# Minibinder variants against Csm2

The target was the CRISPR system Cms protein Csm2 from Thomasclavelia spiroformis.

Target sequence: MAKKEKEEITIVEQQLCKEYADPKELYLPNGKADDFAKKFSEISNRQLRKVLNNVKLALRLNRDSFEKARKQMFILVAMGAYDAGRNGDLAILYEFLKSMINENSIQTEEDIKTFDRLFTSIVAYHRIEGGKE

Starting binder: NYENLTEEEYDEYVEEYAEKFKKIFKKYGLTDEELLDFAMKLVEQASPALGDIIHAGLALFFAEYKKQ

This is the structural model for those sequences.
Amino acid sequence: MAKKEKEEITIVEQQLCKEYADPKELYLPNGKADDFAKKFSEISNRQLRKVLNNVKLALRLNRDSFEKARKQMFILVAMGAYDAGRNGDLAILYEFLKSMINENSIQTEEDIKTFDRLFTSIVAYHRIEGGKE
Amino acid sequence: NYENLTEEEYDEYVEEYAEKFKKIFKKYGLTDEELLDFAMKLVEQASPALGDIIHAGLALFFAEYKKQ
């Protein structure tokens, strides 16, 4: 009971491209992406891919302007809040989105690309670690 | 041209790059860090669209091959 109180995800207070500059943390086993994938064990692969698809949309919008892309990333956080309100299993995903996507973390195109790379790796590890379909 | 792929074509290229990394890893007996360094150099030479595919293939390789 008490053990399930919380799993805190640290709010990123600098640009994501600086916070996740080390590719070992993105790609290697037991790096940060792998660790996040473990936290999402109760979340379906489909729900995680929904997030990734919206990141890909943000990258496509960036061809028009960075401000459109950045706005899409903040919309993703709002979508996460809505989804978590309807399905408590998604609360940890919302906490992740809220922590990783903020005014400090997403300042340039490279920050959105970094999020994409991080989350792509999370999805890959989630699929292998037996996450729900 | 990697910029206008269907979702299926994108997934196929990602799988292809994951398999290429697996073959290179085995053939040359690379460490994890050596493969990672090689992949980052490939991304530096690639177009943005291809670089995105290479990154995804790398993630898939480490997740599938190293976690087994």

All structures and binding effects here were computed, each call reflecting how a predicted interface was judged, and none was measured.

## The face of helices 2 and 3

Assuming the binder acquired M40Y and A59W, the complex was predicted to be far less stable. Binder M40 had grazed target P23 and Y27, and A59 had sat against target Y27 and S121. The variant could not be placed reliably, perhaps because two large rings crowded this surface.

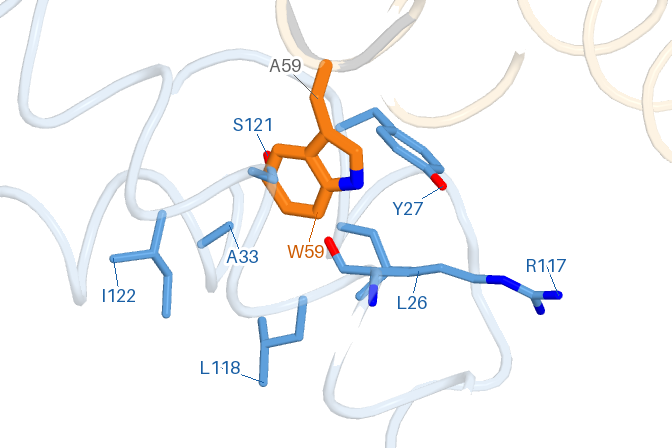
A59W laid onto the earlier pose near target Y27, R117 and S121, with the old side chain gray, the new one orange and target residues blue. Each close-up shows one of several predicted models, with close polar atoms joined by dashes; the text follows the consensus of the predictions, so the two can differ.

The E15M/L36R variant's predicted binding fell far below the running best, with no dependable pose. Binder E15 had no steady contact, but L36 had rested on target P23, K24 and Y27. Arginine there would put a positive charge beside the target lysine, a plausible but unisolated cause.

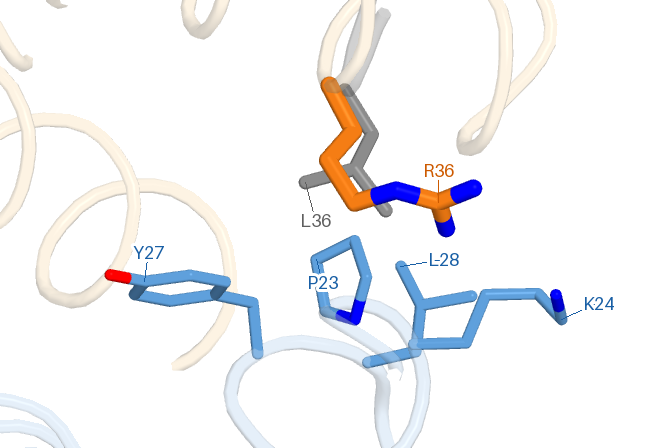
L36R laid onto the earlier pose, with target P23, K24, Y27 and L28.

L58E, A63M and K67E were evaluated together, and the computed call was strongly unfavorable. In helix 3, L58 had touched target Y27, A63 target A124 and Y125, and K67 target I128. No clear binding mode remained; two new carboxylates may have suited these largely nonpolar partners poorly.

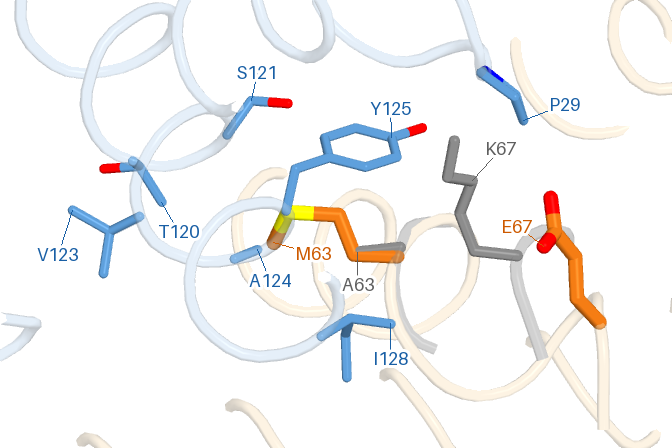
A63M and K67E laid onto the earlier pose, with target A124, Y125 and I128.

According to the prediction, the L58F/E64D/K66M variant bound far worse than the running best. The original residues had met target Y27, I128 and P29, respectively. The new placement was too uncertain to show which change mattered.

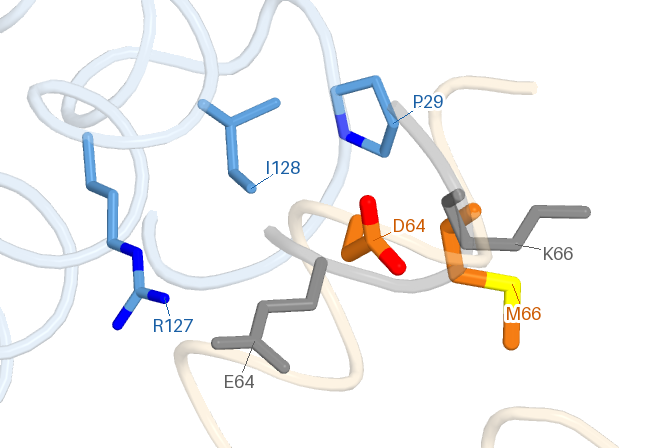
K66M and E64D with target P29, R127 and I128.

## Position 55 and the end of helix 3

Incorporating L36M and H55Y was expected to reduce affinity. Methionine kept the leucine's partners. Tyrosine still lay against target Y27 and R117 but lost the histidine's hydrogen bonds to both, a possible cost that a new salt bridge from binder D52 to target K56 did not offset.

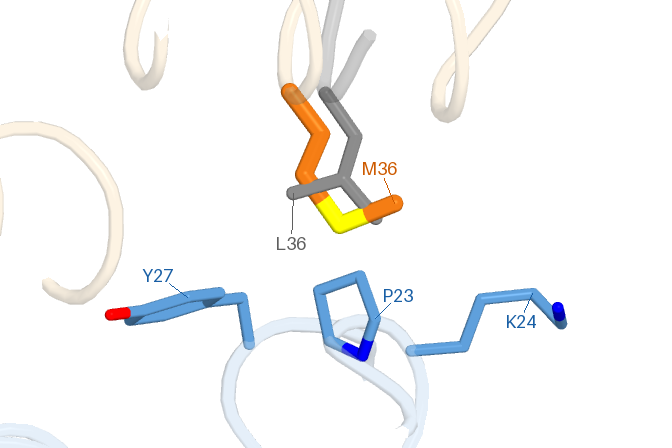
L36M with target P23, K24 and Y27.

With H55F, A63L and E64L, the modelled binder held the target far less firmly and had no settled pose. Phenylalanine could not make the histidine's hydrogen bonds, and leucine added bulk where A63 had met target A124 and Y125. E64's contact with target I128 was altered too, so no single cause emerged.

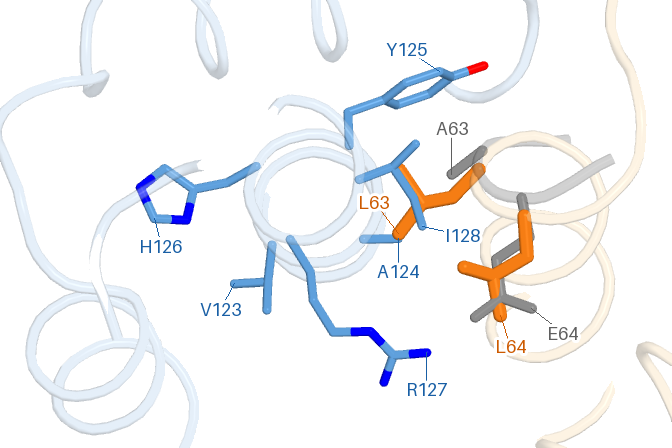
A63L and E64L laid onto the earlier pose, with target A124, Y125 and I128.

Assuming the binder took on H55Y and K67I, the computed complex was less stable. Y55 kept only target Y27, and I67 lost the lysine's contact with target I128. Binder A59 and F62 left target Y27, and A63 left target A124. New salt bridges, from binder E3 to target R63 and from binder D11 and E15 to target R127, apparently could not replace the central contacts.

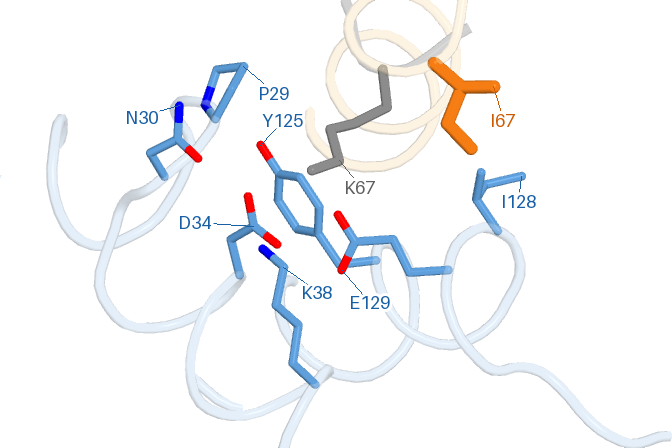
K67I with target Y125, I128 and E129.

The D32G/F62P variant's modelled binding trailed the running best by far, and its position was unresolved. Binder D32 had only brushed target L28, whereas F62 had covered target Y27 and L28. Proline removed that ring, and both new residues tend to destabilize helices.

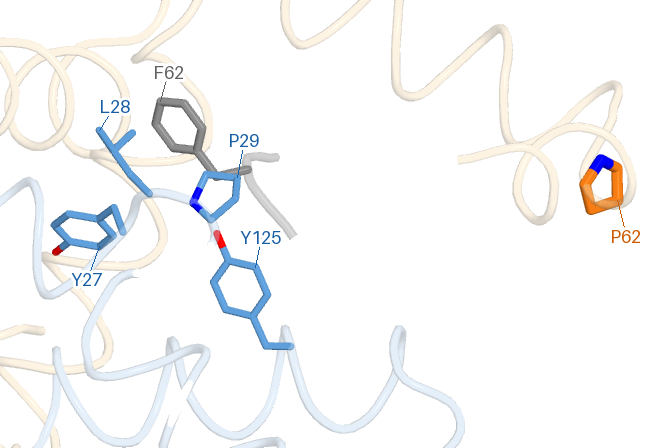
F62P laid onto the earlier pose, with target Y27, L28, P29 and Y125.

## The middle of helix 3 and neighboring helix 2

K20I and A59M were evaluated together, and the predicted effect was strongly favorable. Both were carried forward. Position 20 in helix 1 had no steady target contact either way. M59 kept target Y27 and S121, and its flexible chain may have filled space that alanine left open and rigid tryptophan fitted poorly, though I20 might have helped through the fold.

Binder D37 gained a salt bridge to target K24, H55 reached target T120, and F62 reached target P29. Target Y27 lost its hydrogen bond with binder H55 and its contact with L58.

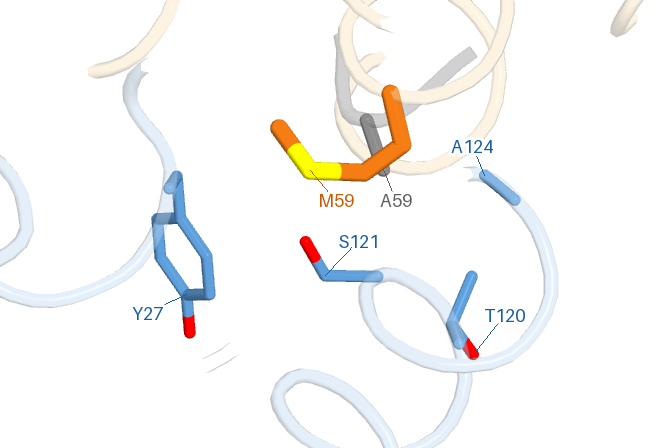
A59M with target Y27, T120, S121 and A124.

According to the prediction, the L36P/P48L variant bound far worse than the new running best, with no trustworthy pose. Binder L36 had spanned target P23, K24, Y27 and L28, so proline probably disturbed both this patch and helix 2. P48 had no steady contact but might have shaped the fold.

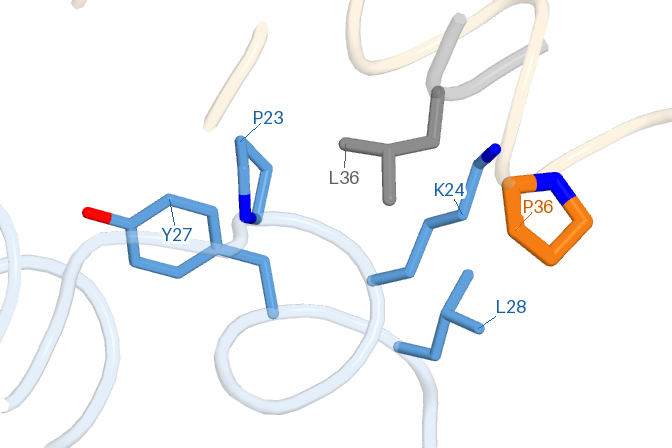
L36P laid onto the earlier pose, with target P23, K24, Y27 and L28.

Incorporating E33K and A56L was predicted to cut affinity sharply, and the binder could not be positioned with confidence. Binder E33 had lain against target K24, which might repel a lysine. A56 had just reached target T120, where leucine may have been too bulky.

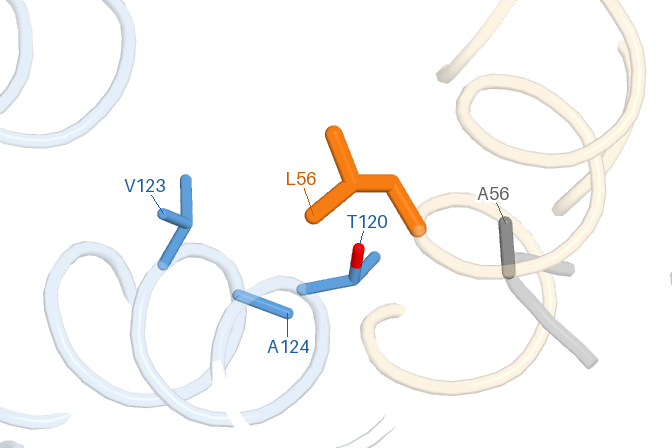
A56L with target T120, V123 and A124.

With D37S, F62M and Y65S, the binder was predicted to hold the target about as firmly, and the changes were not kept. S37 lost the bridge to target K24, and S65 lost a faint contact with target P29. M62 retained target L28 but not P29 or Y125. A new bridge from binder D11 to target R49 may have compensated.

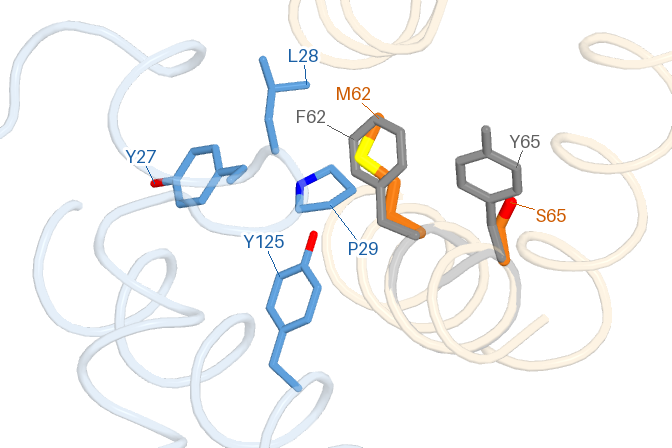
F62M and Y65S with target Y27, L28, P29 and Y125.

Assuming the binder acquired Y17F, D32L and H55F, the predicted complex was more stable, and this candidate became the running best. Position 17 had no steady target contact before or after. Position 32 traded target L28 for P29, a natural partner for leucine. F55 kept the histidine's contacts with target Y27, R117 and T120.

Binder L60 and E64 gained target I128, and D11 bridged to target R49, while M40 left target P23 and A63 left target A124. H55F had earlier appeared in a much weaker candidate, so its value may have depended on the accompanying changes.

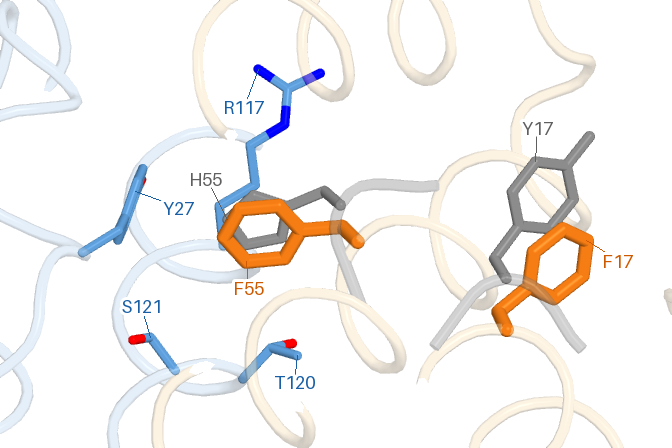
H55F and Y17F with target Y27, R117, T120 and S121.

## The interface rim and the N-terminal region

The A63F/K66H variant's computed binding was far below the running best. Binder K66 had formed salt bridges to target D34 and E129 and a hydrogen bond to target N30, despite the like charge of target K38 nearby. The shorter, mostly neutral histidine only touched target P29 and I128. F63 exchanged target Y125 for R127 while keeping I128. Binder E64 and K67 lost target I128, and the D11 bridge broke. Lost polar contacts and added bulk could both have contributed.

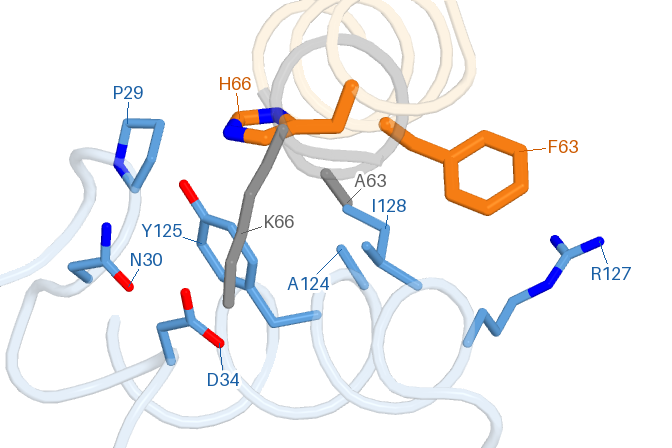
K66H and A63F with target P29, N30, D34, Y125 and I128.

N4E and A56E were evaluated together, and the computed call was unfavorable. Loop position 4 stayed without a steady contact. E56 pressed against target T120 and bridged to target R49, but binder D11 lost that same arginine. The bridge was thus merely exchanged, and, as with leucine, a larger residue at 56 may have fitted poorly.

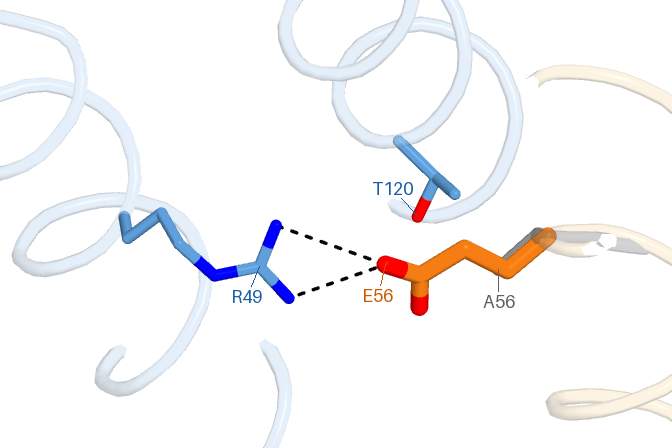
A56E with target R49 and T120.

According to the prediction, the L36E/F62A/K67F variant bound far worse, and no reliable complex emerged. The changes removed two hydrophobic side chains, L36 and F62, from target Y27 and L28. Phenylalanine also could not replace K67's hydrogen bond to the backbone of target I128.

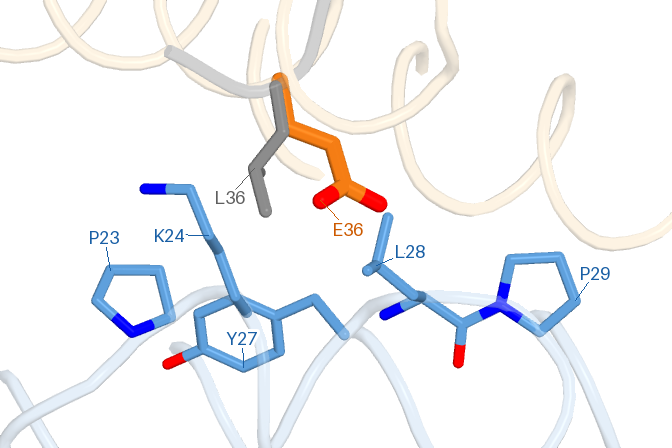
L36E laid onto the earlier pose, with target P23, K24, Y27 and L28.

Incorporating D11E, E15N and E33G was expected to leave affinity about unchanged, so the running best stood. Position 11 switched its salt bridge from target R49 to R127, which N15 gave up. G33 only skimmed the glutamate's partners, target K24 and L28. These peripheral contacts appeared negotiable.

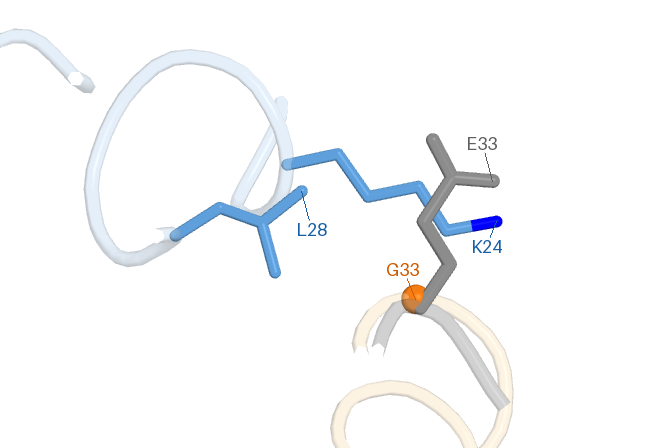
E33G with target K24 and L28.

With E3R, F55P and A63M, the modelled binder held the target far less firmly. The pose shifted. Binder E3's bridge to target R63 gave way to an arginine near the like-charged target R60. P55 kept only target Y27 and probably distorted helix 3. M63 added target P29 and E129, and binder E7, Y10 and D11 engaged target R127. However, binder D11 lost target R49, L32 lost target P29, and E64 lost target I128.

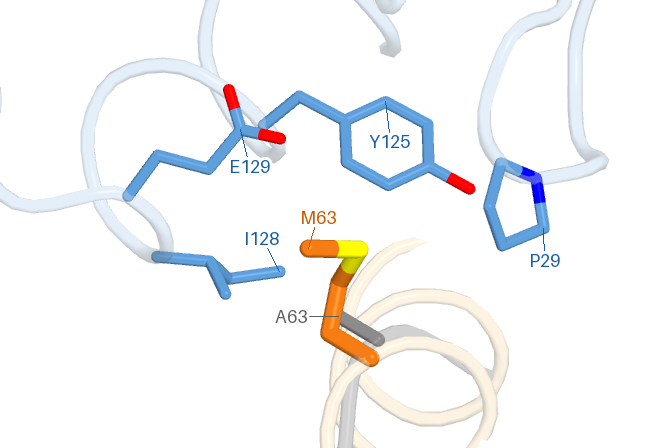
A63M with target P29, Y125, I128 and E129, the old binder laid onto the new pose.

## What the target wants from a binder

The best design carried Y17F, K20I, D32L, H55F and A59M. It was predicted to bind far better than the start, with a confidently modelled interface.

Final binder: NYENLTEEEYDEYVEEFAEIFKKIFKKYGLTLEELLDFAMKLVEQASPALGDIIFAGLMLFFAEYKKQ

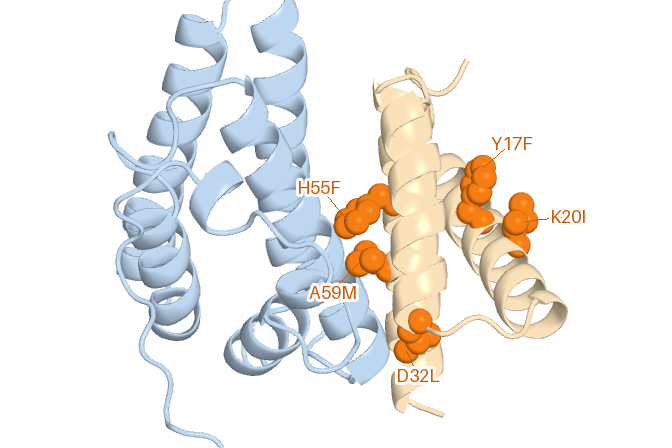
The whole final complex, target pale blue and binder pale orange, with side chains that differ from the start as orange spheres.

The predictions favored a hydrophobic cluster around target Y27, formed by binder L36, F55, M59 and F62, with L32 against target P29. Methionine at 62 was tolerated in one combination. They also favored alanine at 56 and 63, since every candidate that enlarged either fared worse.

At the end of helix 3, lysine was preferred at 66, reaching target N30, D34 and E129, and at 67, reaching the target I128 backbone. Acidic binder residues 3, 11 and 15 paired with target R63, R49 and R127, although the latter two pairings could be rearranged.

The predictions disfavored new prolines within helices, charge at 36, tyrosine at 55, tryptophan at 59 and positive charge at 3 or 33. Because every candidate combined changes, these preferences remain inferences.